Q: The target is an EthD domain-containing protein from unclassified Gammaproteobacteria.

Target sequence: MLKLVAISAKKSEALPSNLPPDSLRLSASAEETAHLPFASMTIGSNPAVMHHSELADVGLYLVAERAMLNRPLSELSESELPGSIGIFPMVAHPDLGPSASDQHWQMQHGPLALEVHTCMTHYYQLQVLHRFSGPEWHGLALCCFATEDDLRYRFFNSAAGEKAIALDVRRFADTQNSPRRVIASVALNAQ

Starting minibinder sequence: SEEIEKIEKLEDKFAELMKRLQKKLLEGPESLSREEIKKEFDKLYENLYKFIKKKKKKLEEEEE

Structure prediction before any mutation:
Amino acid sequence: MLKLVAISAKKSEALPSNLPPDSLRLSASAEETAHLPFASMTIGSNPAVMHHSELADVGLYLVAERAMLNRPLSELSESELPGSIGIFPMVAHPDLGPSASDQHWQMQHGPLALEVHTCMTHYYQLQVLHRFSGPEWHGLALCCFATEDDLRYRFFNSAAGEKAIALDVRRFADTQNSPRRVIASVALNAQ
Amino acid sequence: SEEIEKIEKLEDKFAELMKRLQKKLLEGPESLSREEIKKEFDKLYENLYKFIKKKKKKLEEEEE
Repeated sequence: MLKLVAISAKKSEALPSNLPPDSLRLSASAEETAHLPFASMTIGSNPAVMHHSELADVGLYLVAERAMLNRPLSELSESELPGSIGIFPMVAHPDLGPSASDQHWQMQHGPLALEVHTCMTHYYQLQVLHRFSGPEWHGLALCCFATEDDLRYRFFNSAAGEKAIALDVRRFADTQNSPRRVIASVALNAQ
Repeated sequence: SEEIEKIEKLEDKFAELMKRLQKKLLEGPESLSREEIKKEFDKLYENLYKFIKKKKKKLEEEEE
């Protein structure tokens, strides 16, 4: 499903409190954000996401959402929203380019992630189809958990699983140029 | 105002483009041309941003 993704360096409380229609805002859980590559994401299908330039002071992207685990984001009721979300921007491996990197991400890494991240409750792959502004990211992963503790301490099911994920990521992503994940939660929901 | 009307027309075009491409995506990823996406969205975004910026500047001048 096609969505607009706006990325800001500001947390949700420092942004306008009115959401564009049919959108969801995620905000960093950390109080201090100076060391984060960004502090919020607004995702939605309505072009009104573009009206508030403050939402996109880091970047603005057109993405294709793949719901790899659970229903599409817009189909979730309030009680079905995840408790904690890891946001992982991805830069394609320079030897592959964006298309081959995305193919591996969807077809090879996706199934491995479902096998290894056994506490994950939702998994979304946001394939960047077009960049309007900001850094040249080629995708964003949303790895969702019931609690922040599950995300932080139960992300992997085993040491072997952790190793398998790390090795596979190096095959399709530029691990030096892909930003660090941001741990976030749902701040506002207008879906 | 003239800017608001142009913004609304461009948003309608943006929404129609999104619907058309969403249908193509459902038919298969090979149905999407990245050159077409870039051409159409860059043009719409540039025009939309232009009028949003004009509207914002007018509001700031009125508050001074």

A: All the structures and binding effects discussed here are computed, and none is measured.

Q: The first trial changes the binder from L to W at position 32 and I to S at position 52. What happens?

A: The calculation has no real preference, so the starting sequence remains the working design. In the binder's loop, W32 rests against target L129, which leucine only grazes. On helix 2, S52 trades isoleucine's packing on target H51 for a hydrogen bond to its backbone. The mutations may be neutral or may offset each other.

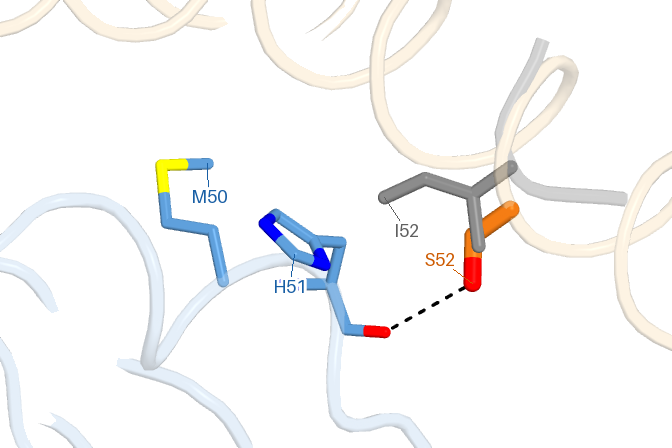
I to S at position 52 near target M50 and H51, with the old side chain gray, the new one orange and target residues blue. The close-ups each come from a single predicted structure, whose polar contacts are dashed; the discussion ignores those that don't recur across predictions.

Q: What about I to M at position 7 with Q to Y at position 22?

A: The pair is strongly disfavored and is dropped. Both sit on helix 1, where binder I7 brushes target H51, and binder Q22 packs against target M1 and hydrogen-bonds to the backbone of target L2. Tyrosine may be unable to reproduce that bond, but the variant has no reliable pose to inspect.

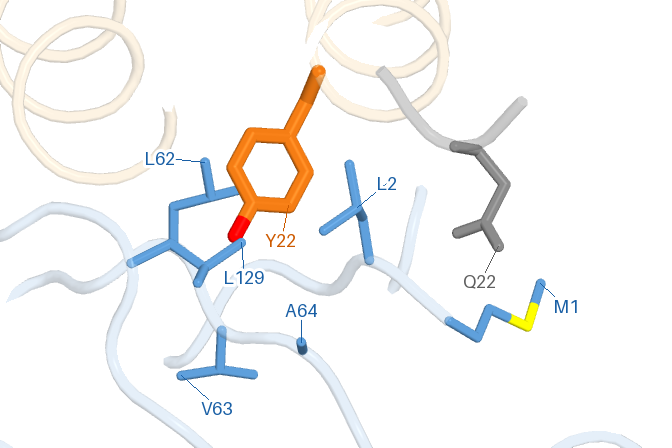
Q to Y at position 22, laid onto the earlier design's pose, near target M1, L2 and L62.

Q: And E to L at position 11 with K to H at position 38?

A: The calculation favors this, and both mutations enter the working design. On helix 1, binder E11 touches target P47 and hydrogen-bonds to target H51; leucine instead lies against target P47 and A48, nonpolar partners that plausibly suit it. On helix 2, binder H38 keeps lysine's packing on target H130 and adds a hydrogen bond. Either mutation could account for the gain.

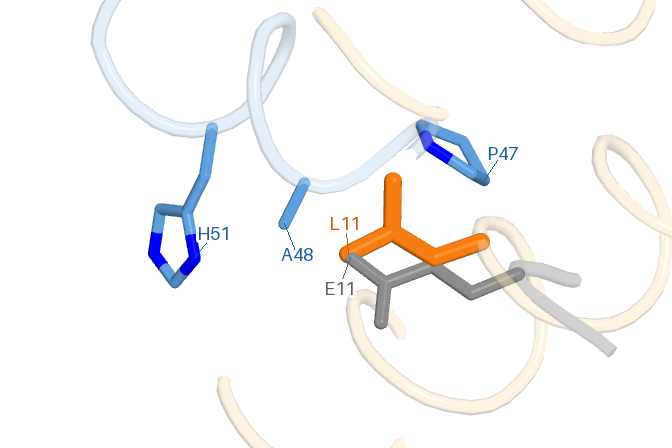
E to L at position 11, beside target P47, A48 and H51.

Q: How do A to S at position 15 and Q to I at position 22 fare?

A: They are heavily disfavored, and neither is kept. Binder A15 sits against target P47, where serine would add polarity, while isoleucine lacks the amide that binder Q22 offers the backbone of target L2. These are only possible causes, as the variant cannot be placed with confidence.

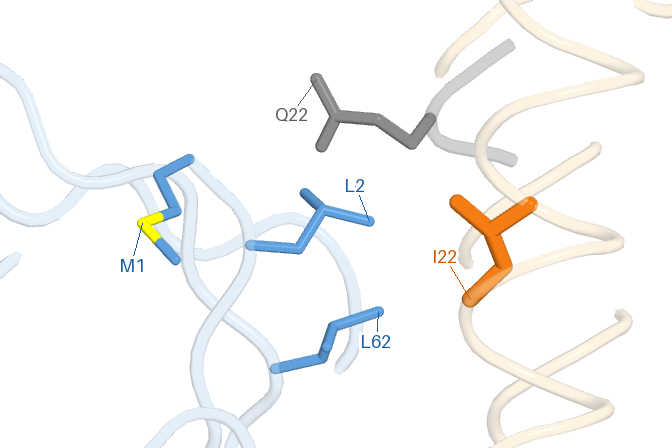
Q to I at position 22, overlaid on the earlier design's pose, with target M1, L2 and L62.

Q: What comes of F to W at position 14 and K to L at position 55?

A: The calculation strongly disfavors them, leaving the working design unchanged. Binder F14 nestles among target L4, P47, M50 and F132, where tryptophan may be too large. Leucine also cannot replace the hydrogen bond from binder K55, on helix 2, to target H51. No dependable pose emerges to check either idea.

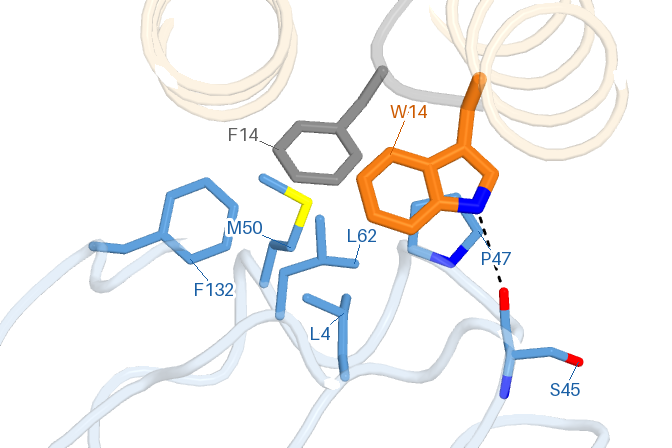
F to W at position 14, among target L4, P47, M50 and F132.

Q: What about L to F at position 11 and A to P at position 15?

A: This pair is also disfavored by a wide margin and set aside. Binder L11 and A15 both meet target P47. A bulky ring could crowd that patch, and proline could distort helix 1, though the variant's placement is too uncertain to say.

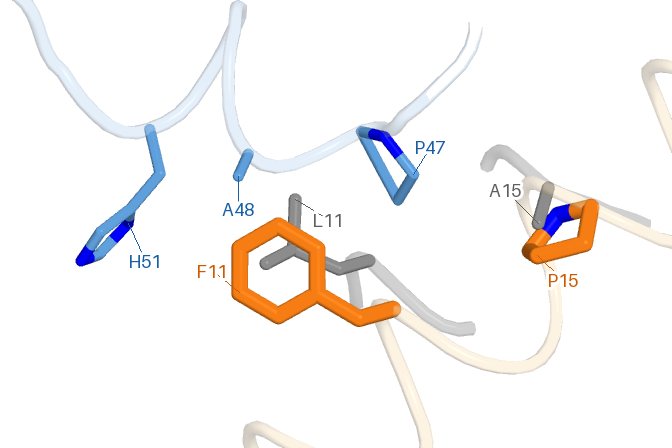
L to F at position 11 and A to P at position 15, near target P47, A48 and H51.

Q: How about I to E at position 4 with R to W at position 34?

A: The combination is favored, and both are carried forward. Binder position 4 has no lasting target contact either way. On helix 2, W34 just reaches target L129, whereas arginine has no steady partner in the preceding working design. Binder Y49 gains packing on target S53, but binder Q22 and K55 lose their hydrogen bonds. The contacts do not clearly explain the gain.

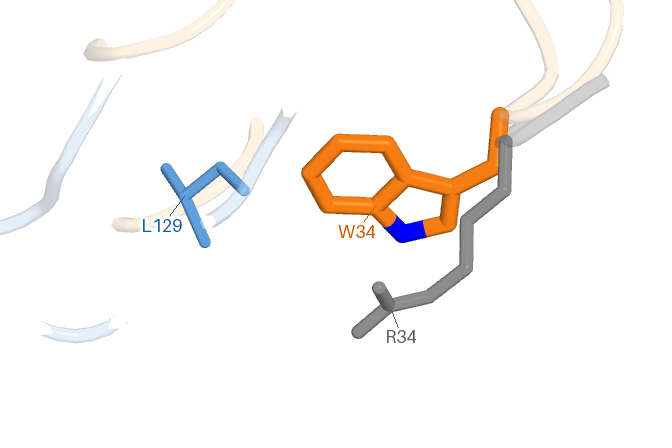
R to W at position 34, beside target L129.

Q: And F to I at position 14 with E to K at position 16?

A: The calculation favors these too, so the working design takes both. Binder I14 retains target P47 and M50 but gives up target F132, while binder position 16 stays out of steady contact. Binder M18 shifts from target L2 to L4, and binder Q22 regains its backbone hydrogen bond. A smaller residue at 14 may let helix 1 settle differently, although the charge reversal could also contribute.

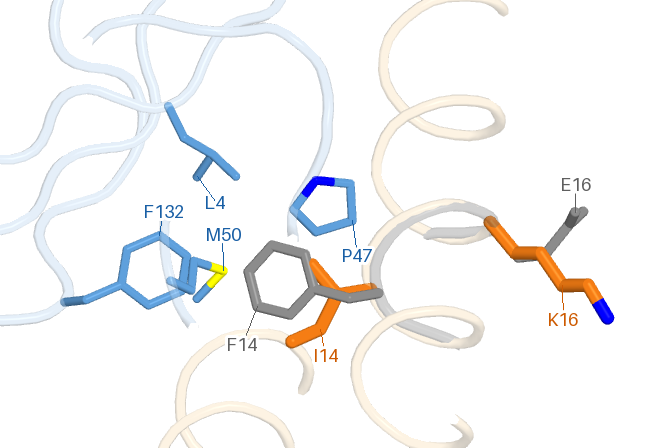
F to I at position 14 and E to K at position 16, with target L4, P47, M50 and F132.

Q: What do L to F at position 48 and K to M at position 55 do?

A: They are disfavored and are not adopted. On helix 2, F48 keeps leucine's contact with target M50 and also reaches target H51. Meanwhile, binder I7 loses its packing on that histidine, and binder M55 lacks lysine's faint touch there. The ring may be displacing a useful contact.

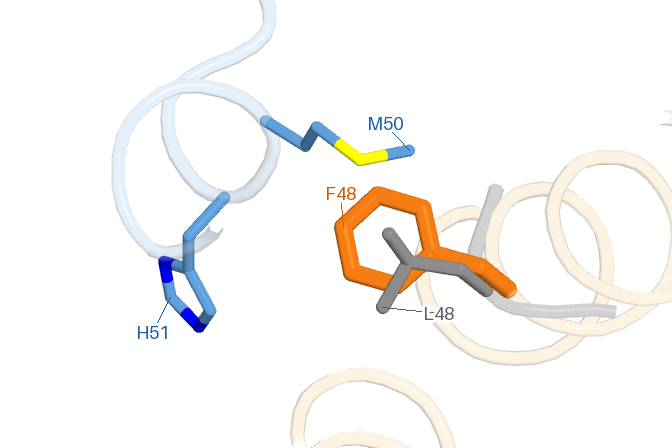
L to F at position 48, next to target M50 and H51.

Q: What about E to K at position 5 and N to K at position 47?

A: The calculation is essentially indifferent, and the working design stands. Neither binder position, on helix 1 and helix 2 respectively, holds a steady target contact before or after, which probably explains why the added positive charge matters little.

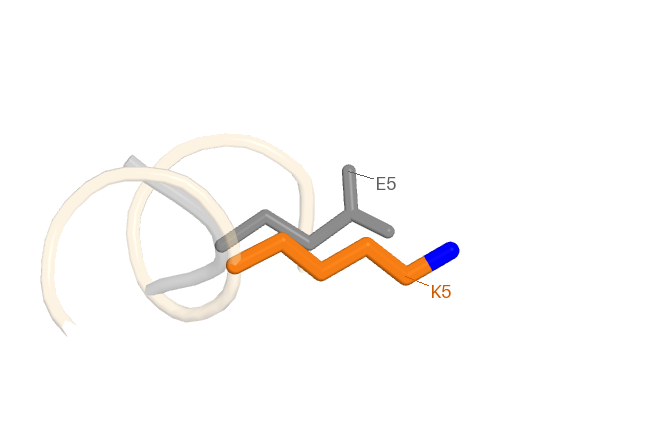
E to K at position 5, with no target residue close enough to draw.

Q: How does L to N at position 11 fare with F to E at position 41?

A: It is strongly disfavored, so both are discarded. Binder L11 covers target P47, and binder F41, on helix 2, lies against target L62, H130 and F132. The variant has no trustworthy pose, but burying an amide and a carboxylate on these largely nonpolar surfaces would likely be costly.

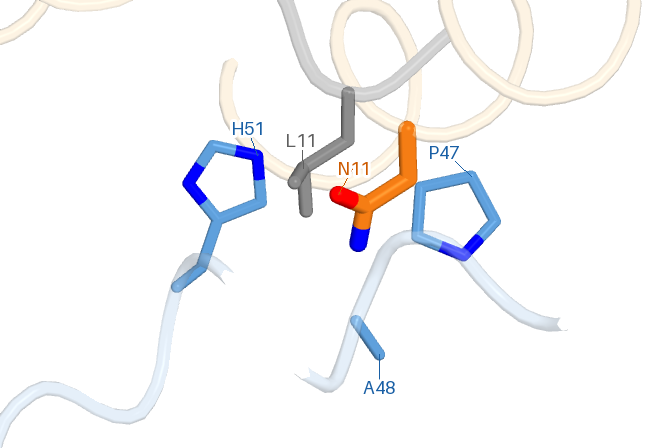
L to N at position 11, near target P47, A48 and H51.

Q: And A to P at position 15 with Q to W at position 22?

A: The calculation disfavors the pair, and it is left behind. Binder P15 still touches target P47. Binder W22 packs against target M1 and L2 but loses glutamine's hydrogen bond to the latter's backbone. That loss, or proline's strain on the helix, may outweigh the new packing.

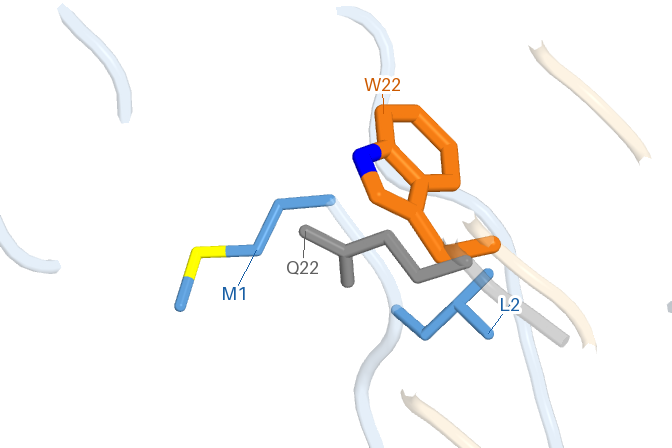
Q to W at position 22, beside target M1 and L2.

Q: What follows from L to A at position 11 and F to Y at position 41?

A: They are sharply disfavored, and the working design stays put. Alanine would cover less of target P47, and tyrosine would bring a hydroxyl toward target L62, H130 and F132, perhaps without room or a partner. With no credible pose and both changed together, the cause remains open.

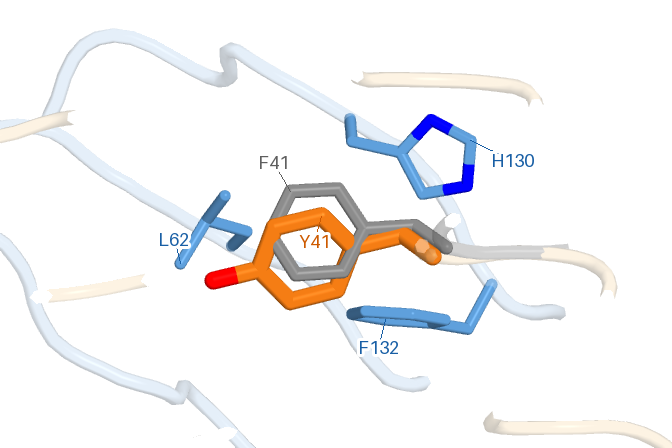
F to Y at position 41, among target L62, H130 and F132.

Q: What about W to Y at position 34 and D to Q at position 42?

A: This trial is disfavored, and neither mutation stays. In the current working design, binder W34 rests on target L129, a contact the smaller tyrosine does not hold. Binder Q42 preserves aspartate's hydrogen bond to target H130. The lost packing is a plausible cause, but removing the negative charge could matter too.

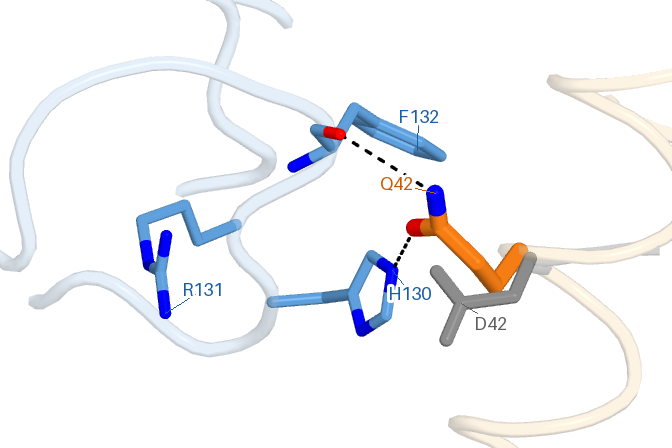
D to Q at position 42, with target H130, R131 and F132.

Q: How about I to L at position 7 and H to K at position 38?

A: The calculation disfavors them strongly, so binder I7 and H38 remain. Leucine still meets target H51, but lysine touches target H130 without histidine's hydrogen bond. Binder F41 also loses target H130, and binder M18 loses target L62. This suggests that H38 helps organize the nearby interface, although its effect is not isolated.

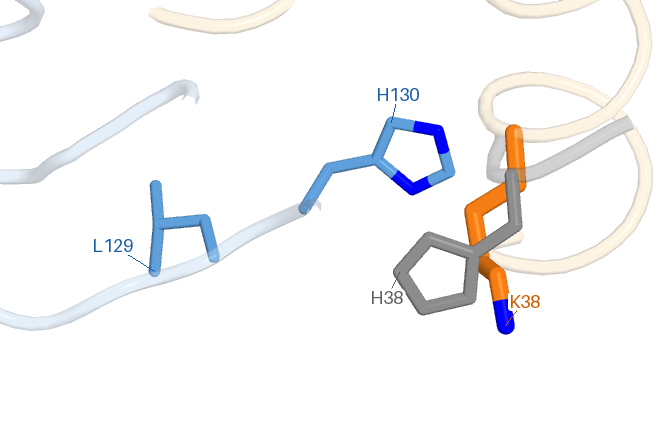
H to K at position 38, near target L129 and H130.

Q: And A to V at position 15 with M to V at position 18?

A: The pair is disfavored and goes no further. Binder V15 keeps the contact with target P47, while binder V18 holds target L62 but exchanges target L4 for L2. Binder I14 loses target P47, and binder Q22 loses its hydrogen bond. Valine branches close to the backbone and suits helices less well, so these mutations may unsettle helix 1.

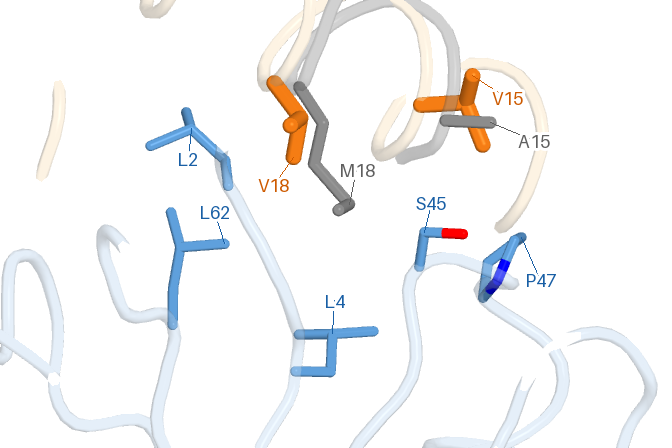
M to V at position 18 and A to V at position 15, with target L2, L4, P47 and L62.

Q: What happens with I to D at position 14 and Y to L at position 49?

A: They are heavily disfavored and are not retained. Binder I14 lies against target P47 and M50, whereas binder Y49 only skims target S53. A charge on that nonpolar patch seems the likelier problem, though there is no reliable pose to support the inference.

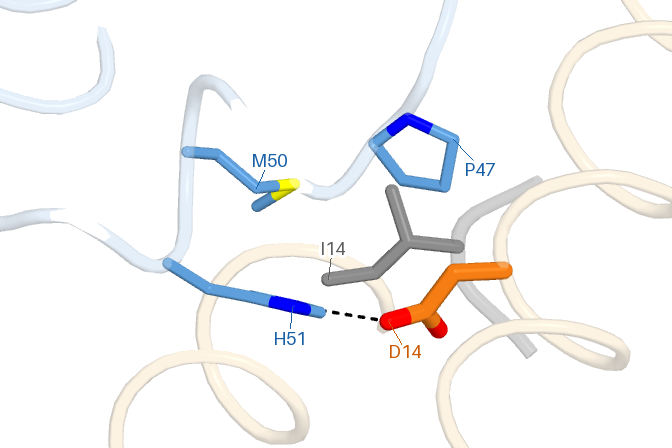
I to D at position 14, near target P47, M50 and H51.

Q: What about L to F at position 11 and L to F at position 48?

A: The calculation strongly disfavors this, and both leucines stay. Binder F11 extends from target P47 to A48 and H51, and binder F48 reaches target H51 as well as M50. Binder I52, however, loses its contact with that histidine. The rings may crowd this part of the target despite touching more of it.

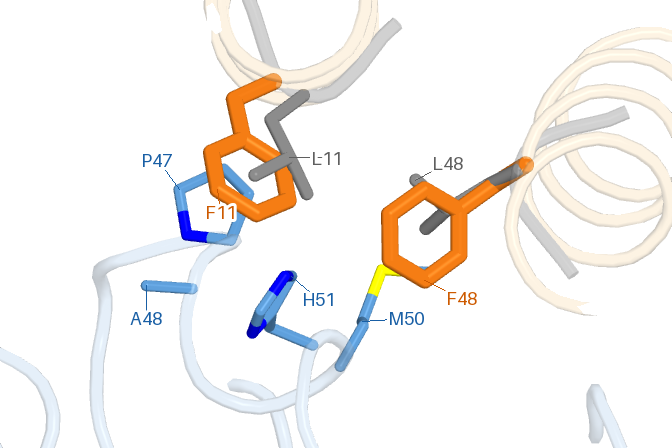
L to F at positions 11 and 48, around target P47, A48, M50 and H51.

Q: Which design comes out best overall?

A: It is the working design formed in the eighth trial, which the calculation strongly favors over the start and models with a confident interface. It carries I to E at position 4, E to L at position 11, F to I at position 14, E to K at position 16, R to W at position 34 and K to H at position 38.

Final sequence: SEEEEKIEKLLDKIAKLMKRLQKKLLEGPESLSWEEIHKEFDKLYENLYKFIKKKKKKLEEEEE

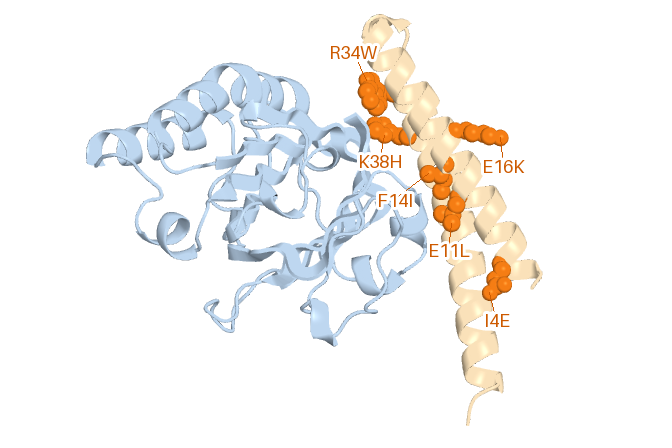
The whole final complex, with the target pale blue, the binder pale orange and side chains that differ from the start as orange spheres.

Q: What does this target want from a binder?

A: The predictions favor moderately sized nonpolar side chains against the target helix bearing P47, M50 and H51, supplied by binder I7, L11, I14, L48 and I52, with a small alanine at 15. Against the target's strands, they favor binder M18 on target L4 and L62, and binder L21 on target L2. Aromatic rings fit here too: binder W34 on target L129, binder F41 on target L62, H130 and F132, and the unvaried binder Y45 spanning target M50, L60 and F132. The favored polar residues have specific partners, with binder Q22 bonding to the backbone of target L2, and binder H38 and D42 to target H130.

Because the mutations come in pairs, preferences at single positions remain inferences. With that caution, the predictions favor avoiding polar groups at binder positions 11, 14 and 41, large rings at 11, 14, 22 and 48, proline or valine at 15, and replacements that sacrifice the hydrogen bonds at 22 and 38.